# Designing a minibinder against Csm2

The target is the type III-A CRISPR-associated protein Csm2 from Succinimonas amylolytica.

Target sequence: MVYQQNRGSGNGYNNNRSSGGGYSSNRNGGGNSAGVSDAGPAAPYRDLSEDNYVEIAEAAIDALGKHTDRRDNPNVLTTSKIRNILALNTEIYNDILNEPGEDLSDEFKGRINYLRVRIIYEAGREETVKFFVTESHLLEHIKHIQGKRSSYLLFSRYLEALVAFRKFKYKKDE

Starting binder: NEEIKQYEKLLKFYKKEFKKIEEEIKEAEEADSDDEDEKEEIIAELKALRAQLKEMIEYVEKQLKKLKQ

Predicted complex (target, then binder):
């Protein structure tokens, strides 16, 4: 495991504000980020490329700061809230590096599909994770992998860039 | 064949993840909580995720049965 020890986000016991958790229905920003933000609609979707994924990650993380708590402080996830997503992605990434071939096997397609399921559940359990998933378009990007190794590797680097910018830009990453 | 091999690896992976979810449920059940309703919601959500993964396991088991006929 590459990230934090706080398993509480998987349990959700500090977090009864989840909305839409665990459902396979459309995930959205809830129209407005009621209760925690007046930020308006999520940033527009842009396809990832080798040339732009760092810029897109930075913009997504900047957009998270528009979601504020009742004191007008940024209400941004701690990376511990997505520990299980990060751990799962790291395991898939490391195994895919050992497997040549641009068309991913049924094994890896299934593992990526489970990663998608886990992202949906974590976003439904914690509102700041929902903001993160929505502003980063994580579910749209994972859908666009379409069973291609290069697309998955790019997705994984995008996810790591998001984590890096969150840690760089905002304090209190417990 | 290679397809059987890939589904066997996927099944092993799904079963490993299923065990992880069971540990998450156990930890949630054993945690001290000031709010029992919140605790029960967390456990119910984890059980829903576990149920979805069980369906994914059953699908792979069915595919393996077909392929090995």
């Amino acid at each position: 495991m590459v990230y934090q020890q706080n398993r509480g986000s998987g349990n959700g016991y500090n977090n009864n504000r989840s909305s839409g958790g665990g459902y396979s229905s459309n995930r959205n920003g809830g129209g407005n980020s009621a209760g925690v933000s007046d930020a308006g609609p999520a940033a527009p979707y842009r396809d990832l490329s080798e040339d732009n994924y760092v810029e897109i990650a930075e913009a997504a993380i900047d957009a998270l700061g528009k979601h504020t708590d009742r004191r007008d402080n940024p209400n941004v996830l701690t990376t511990s809230k997505i520990r299980n997503i990060l751990a799962l992605n790291t395991e898939i990434y490391n195994d895919i590096l050992n497997e040549p071939g641009e068309d991913l096997s049924d094994e890896f397609k299934g593992r990526i599909n489970y990663l998608r399921v886990r992202i949906i559940y974590e976003a439904g359990r914690e509102e700041t994770v929902k903001f993160f998933v929505t502003e980063s378009h994580l579910l749209e990007h994972i859908k666009h992998i379409q069973g291609k190794r290069s697309s998955y590797l790019l997705f994984s680097r995008y996810l790591e860039a998001l984590v890096a910018f969150r840690k760089f830009k905002y304090k209190k990453d417990e | 064949n290679e397809e059987i091999k890939q589904y066997e690896k996927l099944l092993k992976f799904y079963k490993k993840e299923f065990k992880k979810i069971e540990e998450e449920i156990k930890e949630a059940e054993e945690a001290d909580s000031d709010d029992e309703d919140e605790k029960e919601e967390i456990i119910a959500e984890l059980k829903a995720l576990r149920a979805q993964l069980k369906e994914m396991i059953e699908y792979v088991e069915k595919q393996l049965k077909k392929l090995k006929q």

Every structure here is predicted, and every change in binding is a model's judgment of those structures, not a measurement.

## Design 1

We begin with p.Glu24Ile, which the calculation strongly disfavors. Glu24, on the binder's first helix, forms a salt bridge with target Arg118. With isoleucine, no reliable binding pose emerges, suggesting that negative charge matters here.

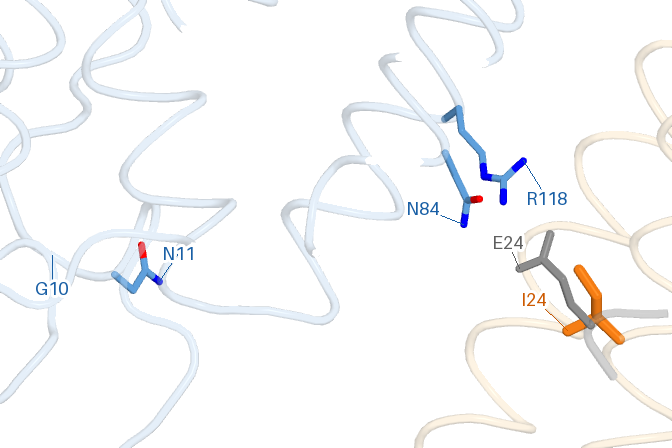
p.Glu24Ile near target Asn84 and Arg118, with the old side chain gray, the new one orange and target residues blue. Here and below, any dashes link polar atoms that lie close in one sampled model; a bond that most other predictions lack is treated as absent in the text.

## Design 2

Next, p.Leu10Glu ranks far worse than the working design, still our starting sequence. Binder Leu10 rests against target Glu107, Gly110 and Arg111. Glutamate leaves the pose uncertain, plausibly because it replaces a nonpolar contact with a negative charge beside the target's Glu107.

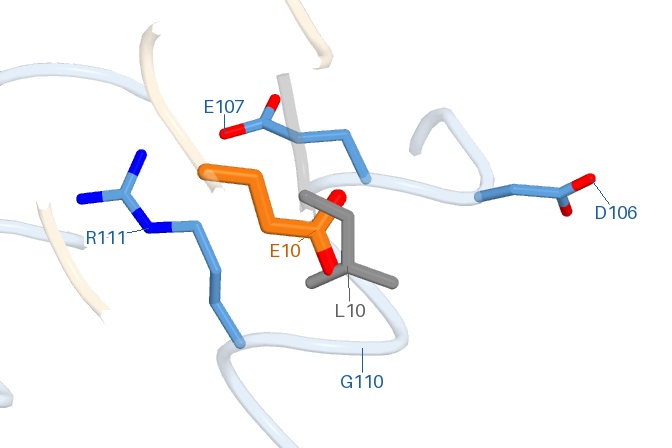
p.Leu10Glu with target Asp106, Glu107, Gly110 and Arg111.

## Design 3

On the second helix, p.Leu49Ala is expected to give a much weaker binder. Leucine lies against target Arg118 and Tyr121, while alanine reaches only the tyrosine. The binder shifts, and its Tyr7 leaves target Asp106. A methyl group seems too small for this space.

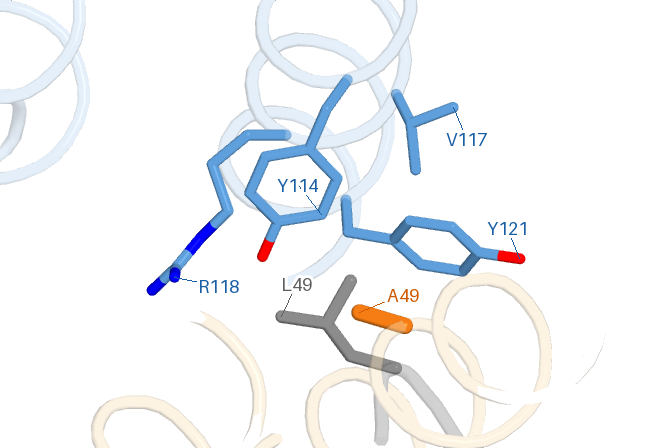
p.Leu49Ala with target Tyr114, Val117, Arg118 and Tyr121.

## Design 4

The combination p.Tyr14Trp/p.Glu17Asn/p.Glu24Arg ranks far worse. Originally, binder Tyr14 hydrogen-bonds to the backbone of target Gly110, Glu17 touches target Tyr114, and Glu24 pairs with target Arg118. Now the model finds no dependable pose. Facing arginine with arginine is one suspect, but we cannot separate the substitutions.

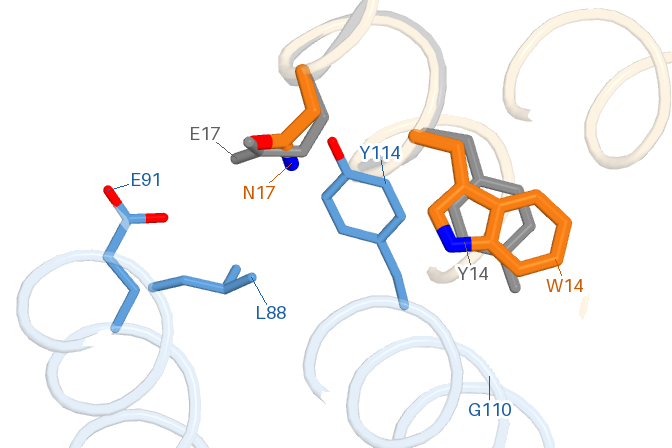
p.Tyr14Trp and p.Glu17Asn, laid onto the earlier pose, with target Leu88, Glu91, Gly110 and Tyr114.

## Design 5

With p.Ala48Arg, the ranking is essentially unchanged. Although the pose moves, neither residue holds a lasting contact with the target from this spot on the second helix. We keep alanine.

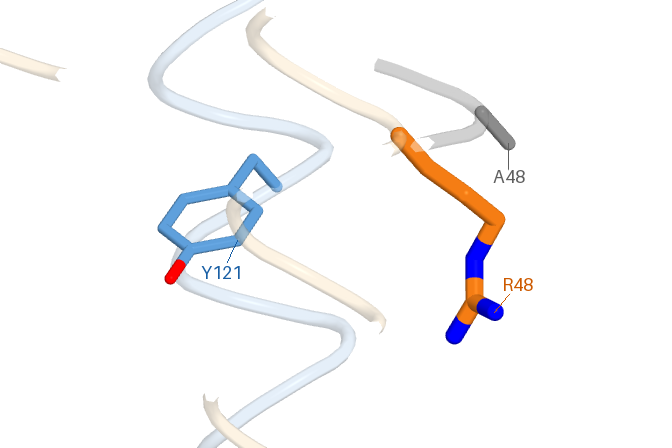
p.Ala48Arg with target Tyr121.

## Design 6

The calculation favors p.Lys9Arg. Lysine on the first helix already leans on target Glu107. Arginine keeps that contact and adds a salt bridge as the pose adjusts, probably because its broad guanidinium group meets the carboxylate more easily. This becomes the working design.

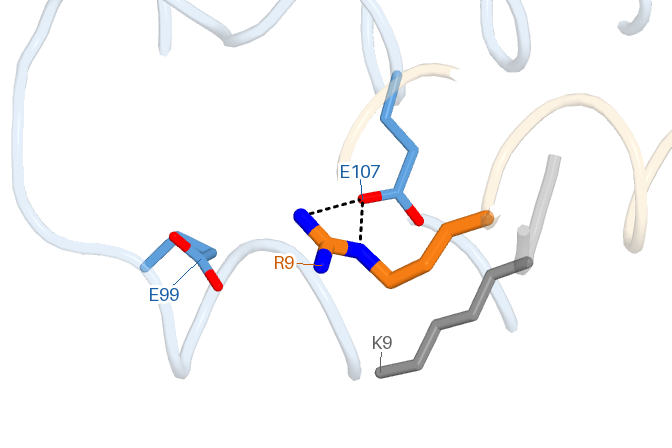
p.Lys9Arg with target Glu99 and Glu107.

## Design 7

Now p.Glu38Pro ranks about level with the working design. The pose shifts, but neither side chain on the second helix steadily engages the target. Even proline, which often disrupts helices, appears tolerated here. Glutamate stays.

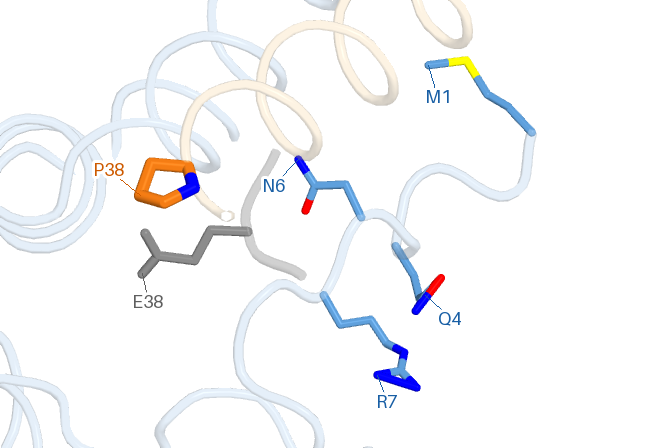
p.Glu38Pro with target Met1, Gln4, Asn6 and Arg7.

## Design 8

With p.Gln6Ser, we expect a stronger binder. Glutamine, early in the first helix, rests on target Ser105. In the shifted pose, serine instead hydrogen-bonds to the backbone of target Asp106 and Glu107. Its short reach probably suits a close approach to the main chain. We carry it forward.

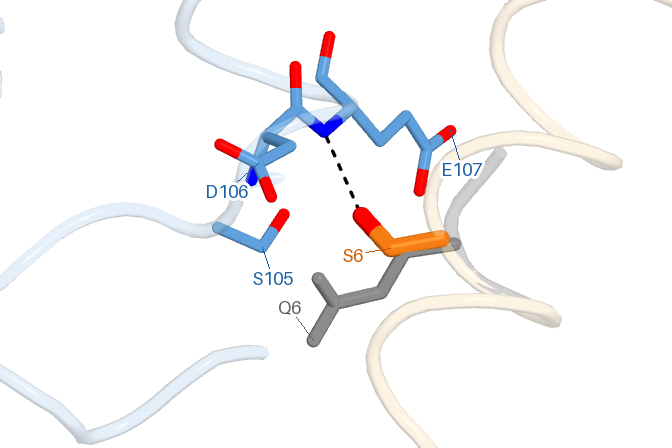
p.Gln6Ser with target Ser105, Asp106 and Glu107.

## Design 9

The pair p.Arg9Leu/p.Leu53Glu is heavily disfavored by the calculation, and no trustworthy pose remains. Leucine cannot supply binder Arg9's salt bridge to target Glu107, and glutamate puts a charge where binder Leu53 meets the ring of target Tyr114. Either could be responsible.

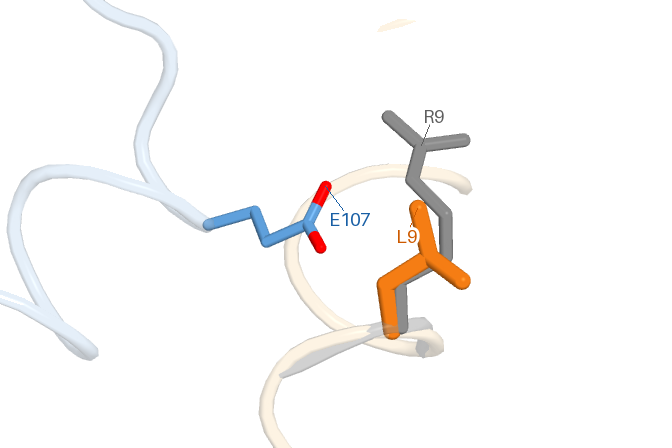
p.Arg9Leu, laid onto the earlier pose, with target Glu107.

## Design 10

Next, p.Met56Leu ranks worse. Methionine on the second helix lies against target Tyr114 and Val117, whereas leucine only grazes the tyrosine. As the pose moves, binder Leu10 loses target Arg111, and binder Tyr14 loses its packing against target Gly110. Methionine's longer, flexible chain seems the better fit.

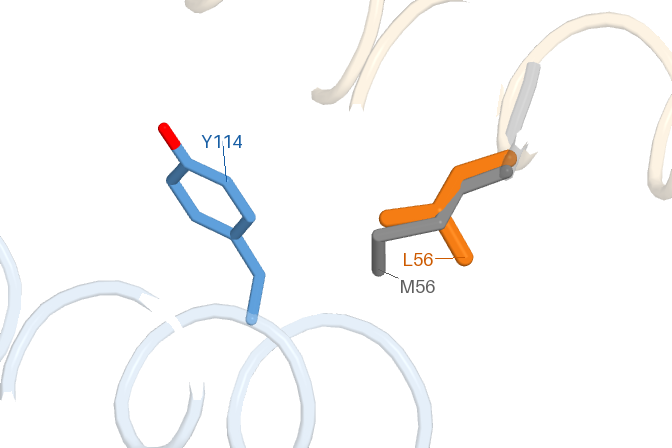
p.Met56Leu with target Tyr114, the old binder laid onto the new pose.

## Design 11

The calculation favors p.Ile21Val/p.Ile42Thr/p.Glu45Asp. Binder position 21 still just brushes target Tyr114 and Arg118, as position 45 does target Tyr121 and Arg125. Thr42, however, hydrogen-bonds to Arg125, which isoleucine hardly reached. That bond may help, though no substitution is tested alone. The pose shifts, parting binder Leu10 from target Arg111. All three join the working design.

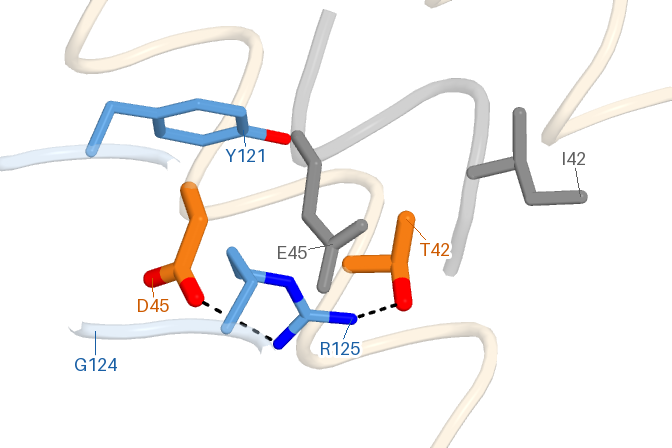
p.Glu45Asp and p.Ile42Thr with target Tyr121, Gly124 and Arg125.

## Design 12

For p.Glu3Arg, predicted binding hardly changes. Near the binder's N-terminus, glutamate sits close to the like-charged target Asp106, and arginine forms a salt bridge with it in a shifted pose. The contacts don't explain why this brings no gain. We retain glutamate.

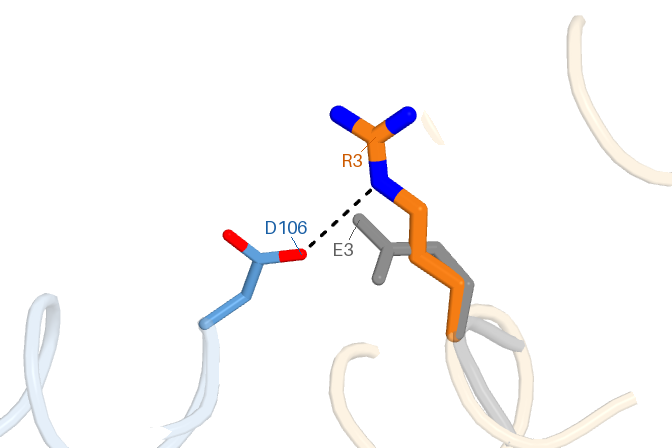
p.Glu3Arg with target Asp106, the old binder laid onto the new pose.

## Design 13

Here p.Ser6Lys/p.Arg9Lys ranks far worse. Binder Lys6 touches target Ser105 and Glu107 without serine's backbone hydrogen bonds, and binder Lys9 touches Glu107 without arginine's salt bridge. The pose moves too. Positive charge alone, it seems, cannot replace those specific interactions.

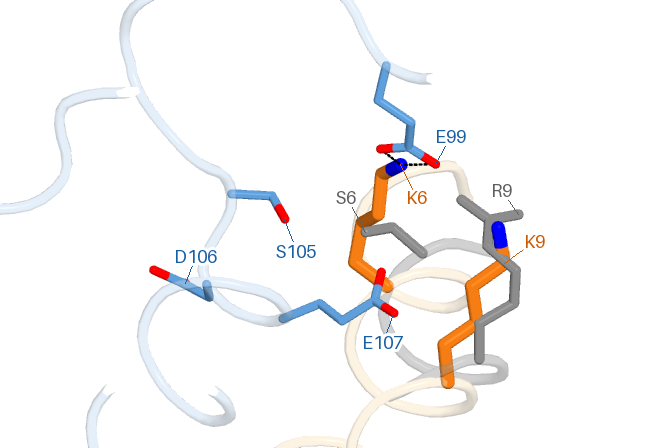
p.Ser6Lys and p.Arg9Lys with target Glu99, Ser105, Asp106 and Glu107.

## Design 14

The calculation is about indifferent to p.Tyr7Phe. Either ring on the first helix rests against target Asp106, despite a change in pose, so the hydroxyl appears dispensable. Tyrosine stays.

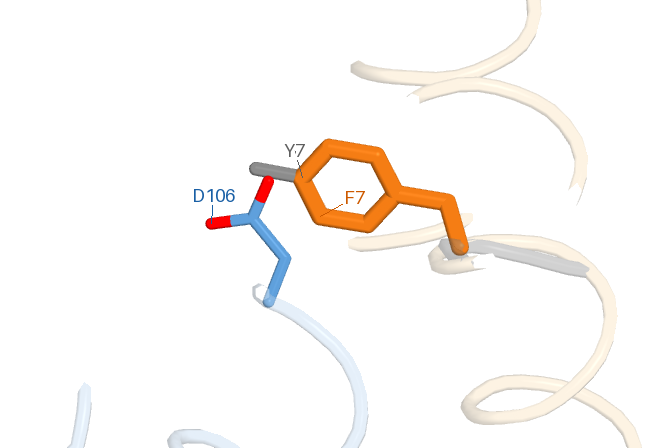
p.Tyr7Phe with target Asp106, the old binder laid onto the new pose.

## Design 15

With p.Phe13Trp/p.Lys16Arg, the design is expected to be a stronger binder. Tryptophan keeps phenylalanine's contacts with target Leu88, Arg111 and Tyr114 and adds a hydrogen bond to target Glu91, something its ring NH allows. Binder Arg16 preserves lysine's salt bridge to Glu91. The pose adjusts, bringing binder Met56 against target Asn113. We cannot divide the credit, and both enter the working design.

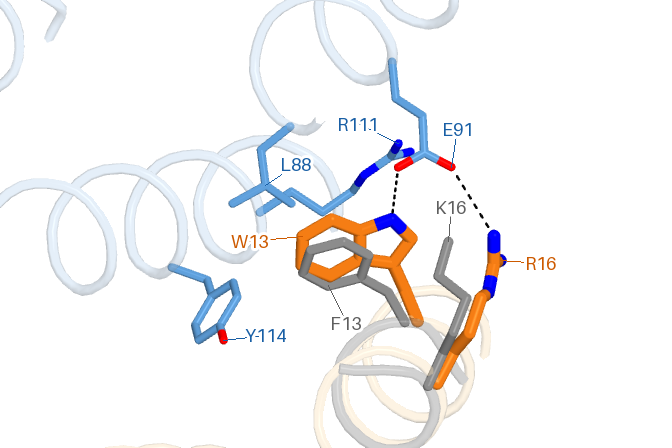
p.Phe13Trp and p.Lys16Arg with target Leu88, Glu91, Arg111 and Tyr114.

## Design 16

The calculation disfavors p.Glu24Tyr/p.Thr42Gln/p.Gln52Trp. Binder Tyr24 and Gln42 still touch target Arg118 and Arg125, respectively, but the salt bridge and hydrogen bond are gone. Binder Trp52 extends glutamine's contact with target Val117 to Tyr114.

In the shifted pose, binder Asp45 gains packing against target Tyr121, and Leu49 against Tyr114, while Met56 loses target Asn113 and Tyr114. The new packing apparently fails to repay these losses.

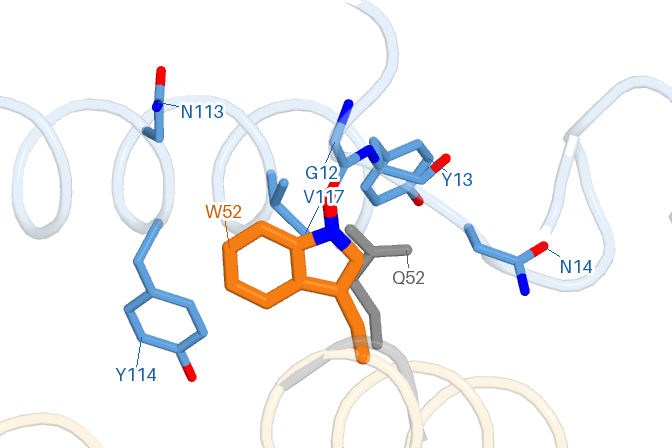
p.Gln52Trp with target Asn113, Tyr114 and Val117, the old binder laid onto the new pose.

## Design 17

With p.Glu24Asp, the design ranks about the same. The shorter aspartate only skims target Arg118, losing glutamate's salt bridge. Since every design without an acid here ranks worse, nearby negative charge may matter more than exact pairing. We keep glutamate.

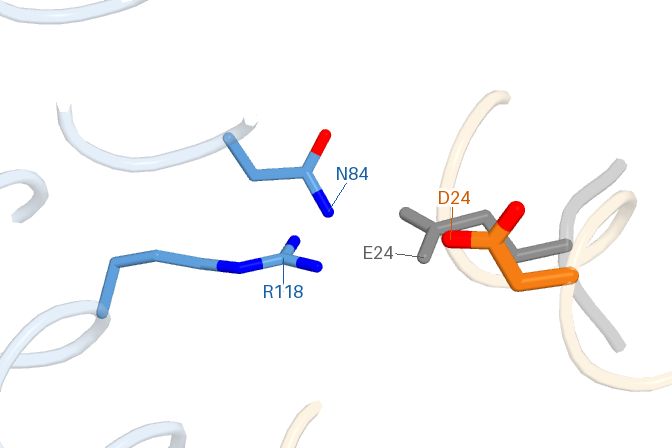
p.Glu24Asp with target Asn84 and Arg118.

## Design 18

We expect a much weaker binder from p.Leu10Phe. Phenylalanine keeps target Glu107 and Gly110 but trades Arg111 for Asp106. The binder shifts: its Ser6 loses the backbone hydrogen bonds, its Glu3 leaves Asp106, and its Glu24 nears the like-charged target Glu122. Given glutamate's result too, this site seems to need a nonpolar side chain of moderate size.

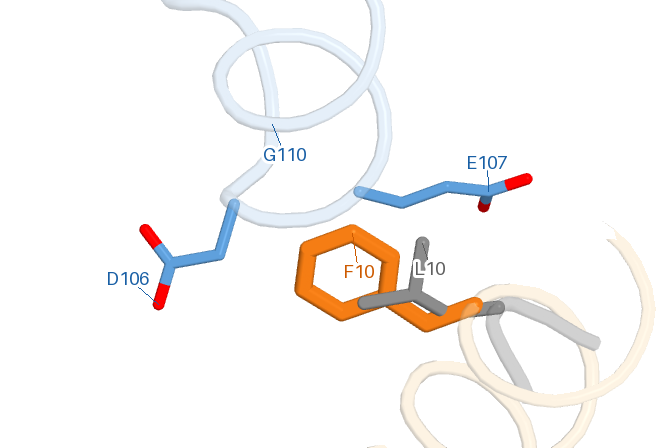
p.Leu10Phe with target Asp106, Glu107 and Gly110, the old binder laid onto the new pose.

## The overall best design

Design 15 comes out on top, ranking far better than the start, with a confidently predicted interface. It carries p.Gln6Ser/p.Lys9Arg/p.Phe13Trp/p.Lys16Arg/p.Ile21Val/p.Ile42Thr/p.Glu45Asp.

Final binder: NEEIKSYERLLKWYKREFKKVEEEIKEAEEADSDDEDEKEETIADLKALRAQLKEMIEYVEKQLKKLKQ

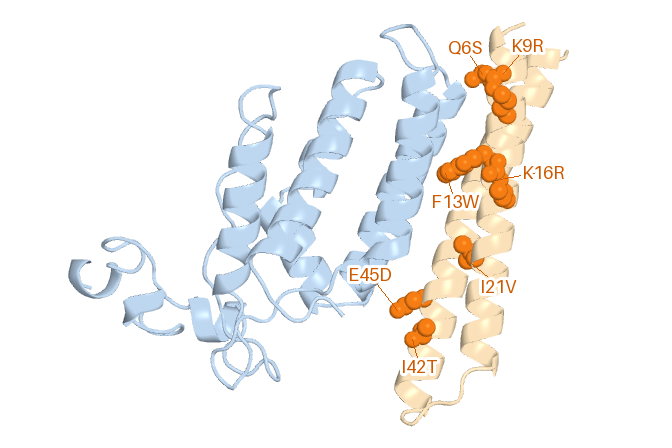
The final complex, with the target pale blue, the binder pale orange and side chains that differ from the start as orange spheres.

## What this target wants

The predictions favor a nonpolar center with well-placed polar partners around it. In that center, binder Leu10 covers target Gly110, Trp13, Leu53 and Met56 gather around target Tyr114, and Leu49 meets target Arg118 and Tyr121.

Around it, they favor serine at binder position 6 for the backbone of target Asp106 and Glu107, arginine at 9 for target Glu107, and an acid at 24 near target Arg118. Binder Trp13 and Arg16 engage target Glu91, while Thr42 and Asp45 engage target Arg125, the aspartate through a salt bridge in the final model. Those last two pairs have support only from combined substitutions.

The predictions argue against an acid or a bulky ring at binder position 10, shrinking Leu49, replacing Met56 with leucine, and removing the negative charge at 24. The changes tried at 3, 7, 38 and 48 make little difference, even when one adds a salt bridge.